# Editing a minibinder against the acetolactate synthase small subunit

Our target was a bacterial acetolactate synthase small subunit, or possibly one domain of it.

Target sequence: MSFIWIKSLKMNKIKEHYMSTTFSALVENKFWVLARISRLFSRHMFNIQSLSVAPTLDPNLSRMTIDVEEEPDRLQRMKIELSKVVNVVSVTICDKNEFVETEMVMVKINRTNPNFQSFLKEVERFQARVVYRHGDTEIFEFSGDSDAIQSFLDTSLAHEVEDIVRTGVVAMPKQETSAGVKK

Starting binder: DKFIEDLKIRAAEAFEKAKSEEEFNAIFFAALDEADEENRRRLARGEIDDYLSAMVDSENELARVMMDFERNQ

In silico complex, binder last:
Amino acid sequence: MSFIWIKSLKMNKIKEHYMSTTFSALVENKFWVLARISRLFSRHMFNIQSLSVAPTLDPNLSRMTIDVEEEPDRLQRMKIELSKVVNVVSVTICDKNEFVETEMVMVKINRTNPNFQSFLKEVERFQARVVYRHGDTEIFEFSGDSDAIQSFLDTSLAHEVEDIVRTGVVAMPKQETSAGVKK
Amino acid sequence: DKFIEDLKIRAAEAFEKAKSEEEFNAIFFAALDEADEENRRRLARGEIDDYLSAMVDSENELARVMMDFERNQ
């Protein structure tokens, strides 16, 4: 009951007032730093769609990628407050023209699923990769940009697959920037 | 700010007695919760009008205390 009502309201808000934005934050790689950031998100009630965190080439730093759907004023507020956290080295709003964004999805489908054979045709069309095949269980992996991922998710749901697991968005700048260097 | 400064002193004293990373983290989070409760009271009393900013600021003060102990270990 409440899940259906809440889901419908969120979809309406997304279409009317919210914009999707990806933040990239460079944070110190300590357990309590992540907890502080989580407290900030909880207290501000940001509409977070996905969050990924992994170490960088510097083992003391992790990159946090946050996909948020919020009003422009709240997005700027999130950037400001996150940047104030003493253990957050930098926060960048990812310009889609300046960043590559990708996500990886895994889909589980049983061979007993009535849609199995038609789904195999979609796996081939998407060029999804088999990562597990044992007994009646098969798992396929797909990576792509947001449009390709959405298309693959829609196809998977239409075929009533057994389960879907997602990494969330990751983002990398296309070119090195000198934004911190004054000319 | 007398409350935050007193809290920082109490947290520092407790950090000195911690015997494990688990105890150290528990002391830190308890201090964050205590500061949060005071900021909520201040908001209710009208002493602040930007709870989120006050929260980040007070938690930064406590984080700096924790970082000082981490560097000296």

Every structure and binding outcome you will meet here was computed, not measured.

## 1. Arg40Asp and Tyr51Gln

Once Arg40Asp and Tyr51Gln were made, the predicted interaction with the target was strengthened. On the binder's second helix, Arg40 had faced a like charge, target Arg43, whereas Asp40 formed a salt bridge with it. On the third helix, Tyr51 had hydrogen-bonded to that same arginine, while Gln51 rested against target His44. Turning repulsion into attraction plausibly helped, but we cannot separate the two edits. This mutant became the template, our best design so far.

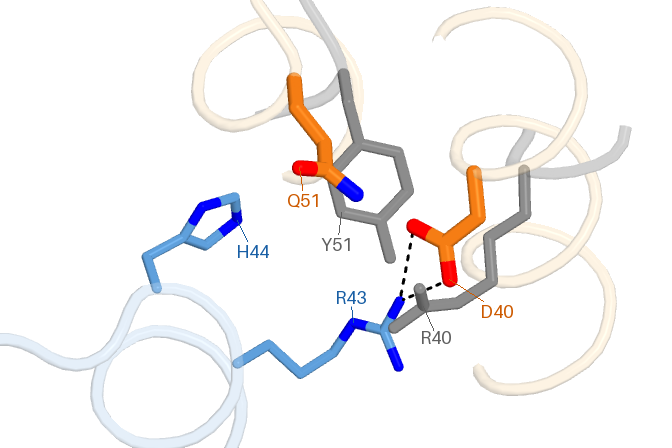
Arg40Asp and Tyr51Gln beside target Arg43 and His44, with old side chains gray, new ones orange and target residues blue. Dashes in these pictures mark polar contacts in a single prediction; the text goes by what most predictions agree on, which may be fewer bonds.

## 2. Glu59Ser

With Glu59Ser, the binder's modelled hold on the target loosened. Glu59, on the third helix, had formed salt bridges with target Arg36 and Arg39. The short, neutral serine kept only Arg36, through a hydrogen bond and close contact, so the lost charge probably mattered. We kept the template.

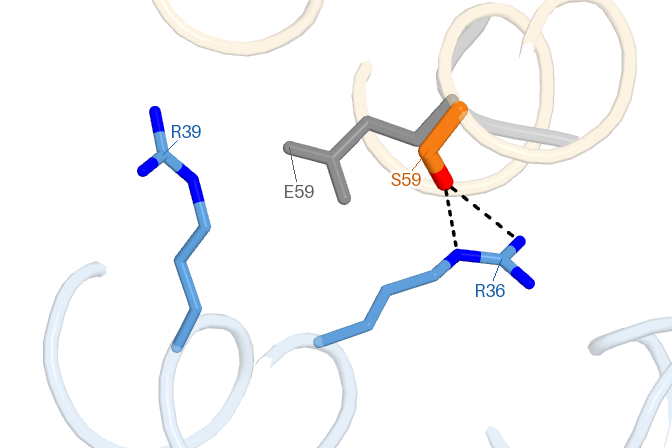
Glu59Ser with target Arg36 and Arg39.

## 3. Leu52Val and Ser53Gln

Next to the template, the mutant with Leu52Val and Ser53Gln was predicted to bind far worse, and its placement was uncertain. Early in the third helix, Leu52 had nestled among target Leu40, His44, Phe46, Arg77 and Glu81, while Ser53 had hydrogen-bonded to target Lys84. Valine may have been too short, glutamine too long, or both. Neither edit was retained.

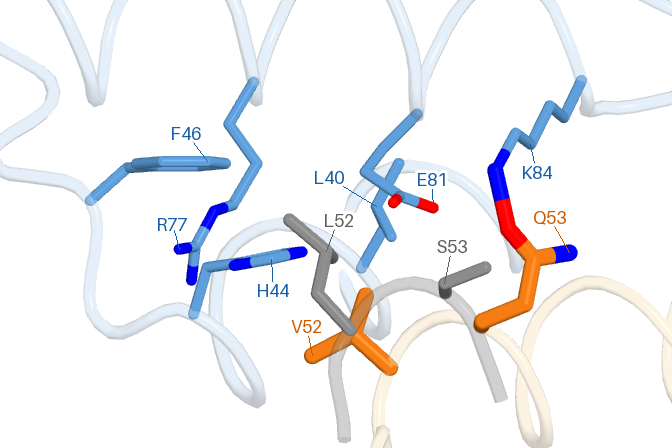
Leu52Val and Ser53Gln with target Leu40, His44, Phe46, Arg77, Glu81 and Lys84.

## 4. Asp50Leu

Introducing Asp50Leu decreased the binder's predicted affinity. From the loop before the third helix, Asp50 had paired with target Arg77, despite lying near the like-charged target Glu81. Leucine made no lasting contact, suggesting that the salt bridge had outweighed the repulsion. Asp50 stayed.

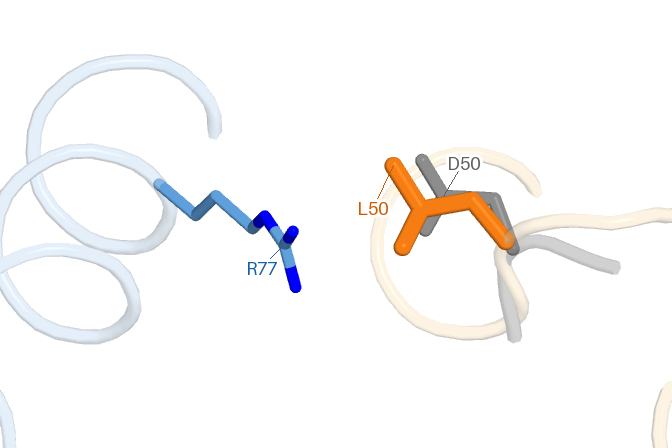
Asp50Leu with target Arg77.

## 5. Asn60Ile

Once Asn60Ile was made, the computed interaction was severely undermined, leaving no reliable binding arrangement. Midway along the third helix, Asn60 had hydrogen-bonded to target Arg36 and to the backbone of target Lys84 and Val86. Isoleucine's side chain cannot make such bonds, which likely explains the loss. The template stood.

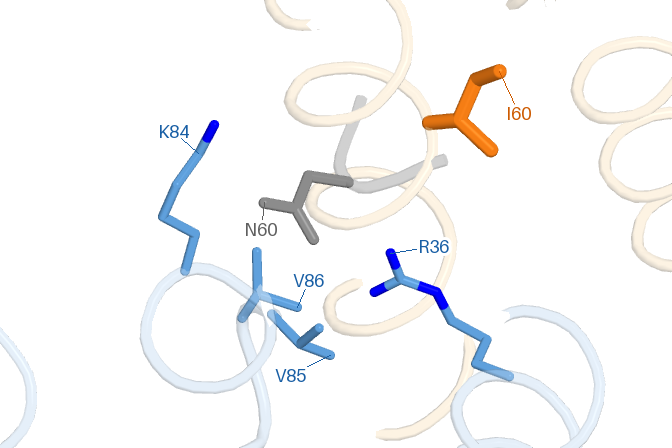
Asn60Ile, overlaid on the earlier design's pose, with target Arg36, Lys84, Val85 and Val86.

## 6. Leu32Tyr

With Leu32Tyr, the predicted hold loosened sharply. Leu32, on the second helix, had leaned against target Arg39. Tyrosine touched both Arg39 and Arg36, while binder Phe28 lost its own contact with Arg36. Perhaps the ring crowded its neighbours, though the contacts hardly explain so large a drop. We kept leucine.

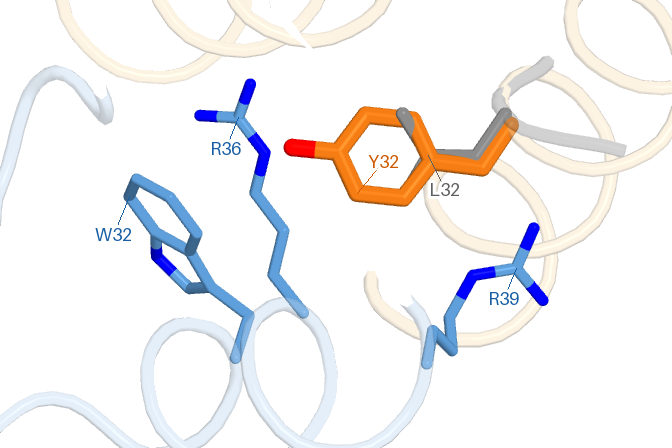
Leu32Tyr with target Trp32, Arg36 and Arg39.

## 7. Leu52Met

Next to the template, the Leu52Met mutant was predicted to bind better. Methionine kept leucine's contacts with target His44, Phe46 and Glu81, gave up Leu40 and Arg77, and reached Met78. Its flexible, unbranched chain may have fitted this pocket more comfortably. Although binder Glu70 lost its polar contacts at the far end of the helix, this mutant became the template.

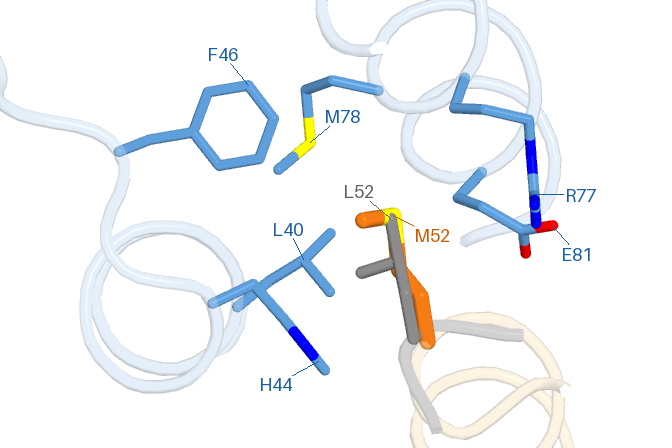
Leu52Met with target Leu40, His44, Phe46, Arg77, Met78 and Glu81.

## 8. Phe24Val

Introducing Phe24Val increased the computed affinity. Yet neither side chain at this second-helix position touched the target consistently. Elsewhere, binder Glu70 regained its salt bridge to target Lys30 and hydrogen bond to target Trp32, and binder Ala63 met target Arg36, while a couple of other contacts faded. The effect was presumably indirect, perhaps through how the binder's helices settled together. Val24 joined the template.

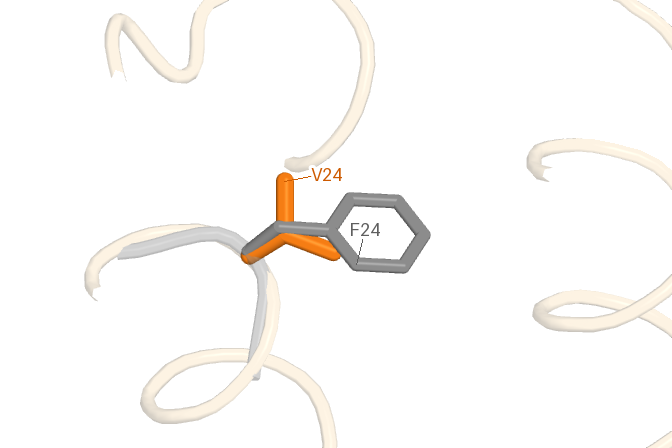
Phe24Val, with no target residue close enough to be drawn.

## 9. Ser53Lys

Once Ser53Lys was made, the predicted interaction was badly undermined, and the binder could not be placed with confidence. Ser53 had hydrogen-bonded to target Lys84. Lysine would bring both bulk and positive charge near that residue and target Arg77. Recall that glutamine here also belonged to an unsuccessful mutant, so size may have mattered as well as charge. Serine stayed.

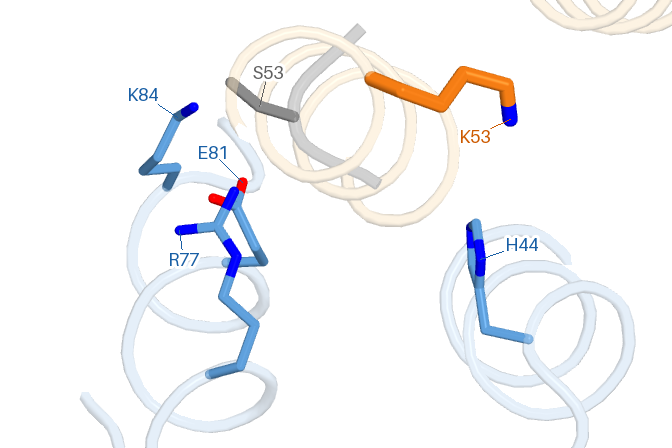
Ser53Lys, overlaid on the earlier design's pose, with target His44, Arg77, Glu81 and Lys84.

## 10. Met67Leu

With Met67Leu, the modelled hold loosened greatly, and the binding position became doubtful. Met67, late in the third helix, had lain against target Trp32. Leucine is also hydrophobic, but shorter and branched, and may have been unable to follow the ring's surface. We kept methionine.

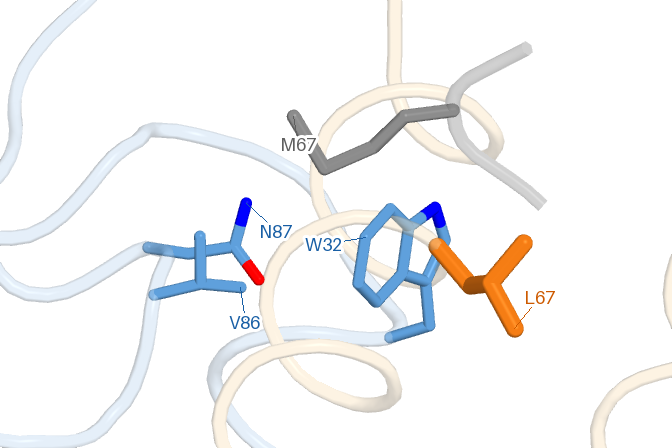
Met67Leu, overlaid on the earlier design's pose, with target Trp32, Val86 and Asn87.

## 11. Phe29Trp and Met52Leu

Next to the template, the mutant with Phe29Trp and Met52Leu was predicted to bind far worse. On the second helix, Phe29 had touched target Phe31, Trp32 and Ala35. Tryptophan left Phe31 and spread toward Arg36 and Arg39, while Leu52 traded target Phe46 for Leu40. Leucine had already trailed methionine here, so we cannot blame the larger ring alone. Both edits were dropped.

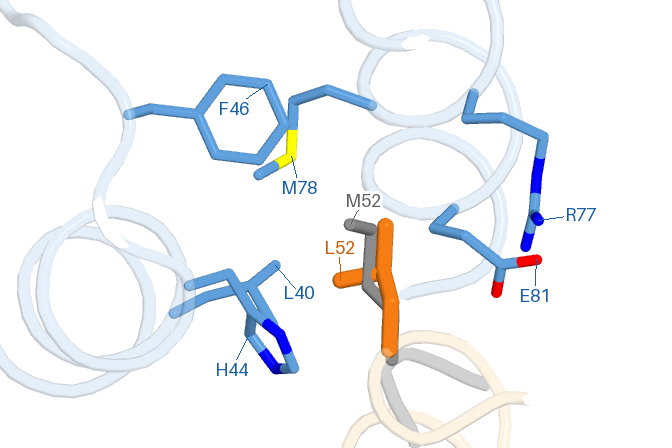
Met52Leu with target Leu40, His44, Phe46, Arg77, Met78 and Glu81.

## 12. Asp57Tyr and Glu70Ala

Introducing Asp57Tyr and Glu70Ala greatly decreased the predicted affinity. Along the third helix, Asp57 had paired with target Lys84, while Glu70 had paired with target Lys30 and hydrogen-bonded to target Trp32. Neither replacement engaged the target consistently. Losing these charged anchors probably hurt, though their shares are unknown. The template stood.

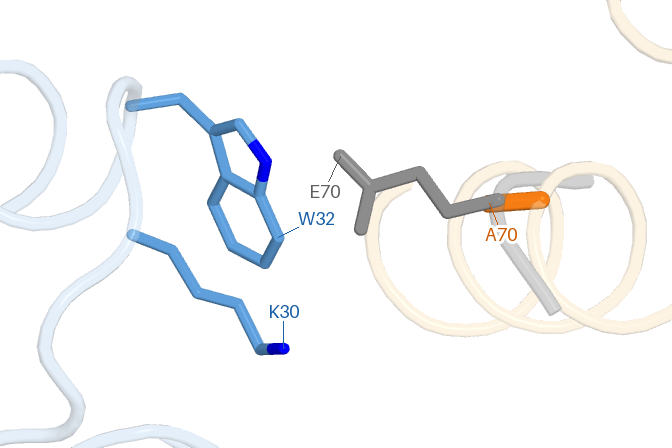
Glu70Ala with target Lys30 and Trp32.

## 13. Glu21Met and Asp33Glu

Once Glu21Met and Asp33Glu were made, the computed interaction remained about as strong as the template's. Both sat on the second helix, where position 21 had no lasting target contact before or after. Glu33 kept aspartate's salt bridge to target Arg39 and added one to Arg43. That arginine already had binder Asp36 and Asp40 as partners, so another acid perhaps offered little. Neither edit was carried forward.

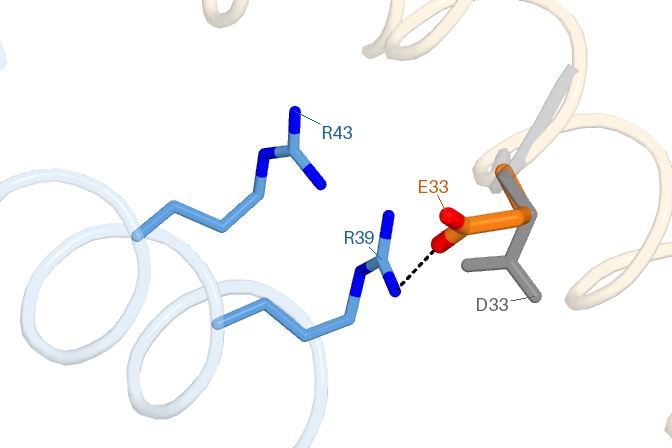
Asp33Glu with target Arg39 and Arg43.

## 14. Glu21Pro

With Glu21Pro, the predicted hold was essentially unchanged. Neither residue made a persistent target contact. Proline often disrupts helices, but it was probably tolerated because this position lay near the start of one. We kept Glu21.

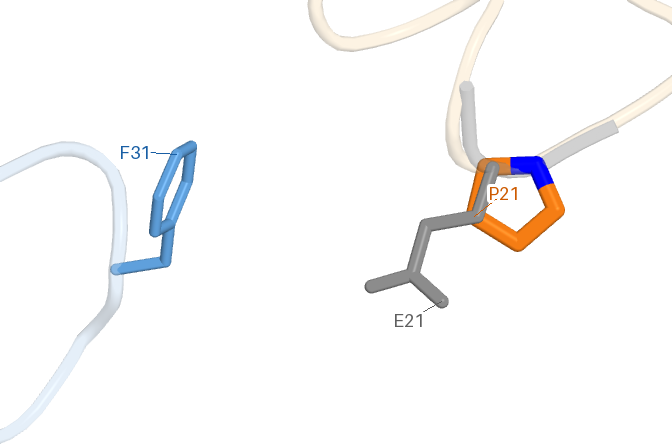
Glu21Pro with target Phe31.

## 15. Met55Phe

Next to the template, the Met55Phe mutant was predicted to bind far worse, with no dependable placement. From the third helix, Met55 had fitted among target Arg39, Leu40, Arg43 and His44. A rigid ring probably could not occupy the space that suited a flexible chain. Methionine stayed.

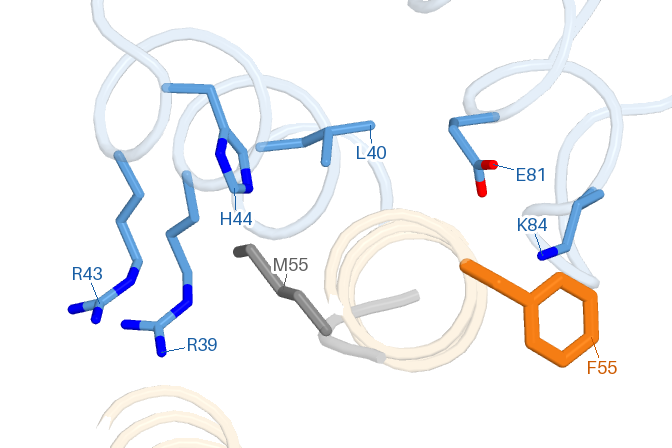
Met55Phe, overlaid on the earlier design's pose, with target Arg39, Leu40, Arg43, His44, Glu81 and Lys84.

## What this target wants

The best design was mutant 8, carrying Phe24Val, Arg40Asp, Tyr51Gln and Leu52Met. It was predicted to bind far better than the starting design, with a confidently modelled interface.

Final binder: DKFIEDLKIRAAEAFEKAKSEEEVNAIFFAALDEADEENDRRLARGEIDDQMSAMVDSENELARVMMDFERNQ

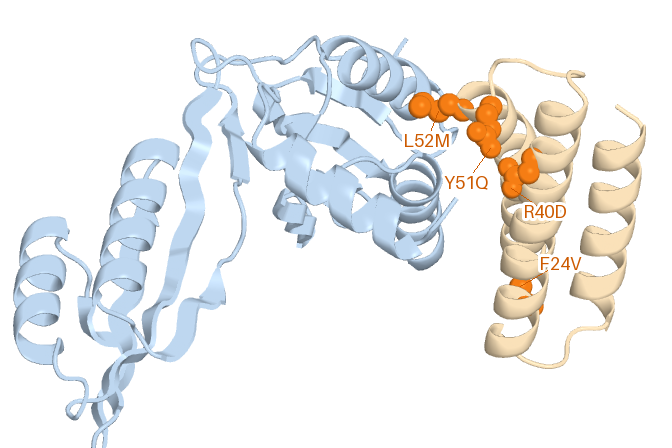
The whole final complex, with the target pale blue, the binder pale orange and side chains that differ from the start as orange spheres.

So what did the predictions favor? First, acids facing the target's positive charges. Binder Asp33, Asp36, Asp40 and Glu59 served the target's Arg36, Arg39 and Arg43, while binder Asp50, Asp57 and Glu70 met target Arg77, Lys84 and Lys30, respectively.

Second, they favored hydrophobic side chains of the appropriate shape: flexible methionines at binder positions 52, 55 and 67, leucine at 32, and Phe28 and Phe29 around target Trp32. Third, they favored compact polar residues, with binder Ser53 bonding to target Lys84 and binder Asn60 reaching the target's backbone. Just outside the interface, valine was preferred to phenylalanine at binder position 24.

Finally, the predictions argued against removing interface acids, placing positive charge near the target's basic residues, making position 60 hydrophobic, or putting aromatic rings at 32 or 55. Even a swap as mild as methionine to leucine could be costly, and an extra contact did not guarantee stronger predicted binding.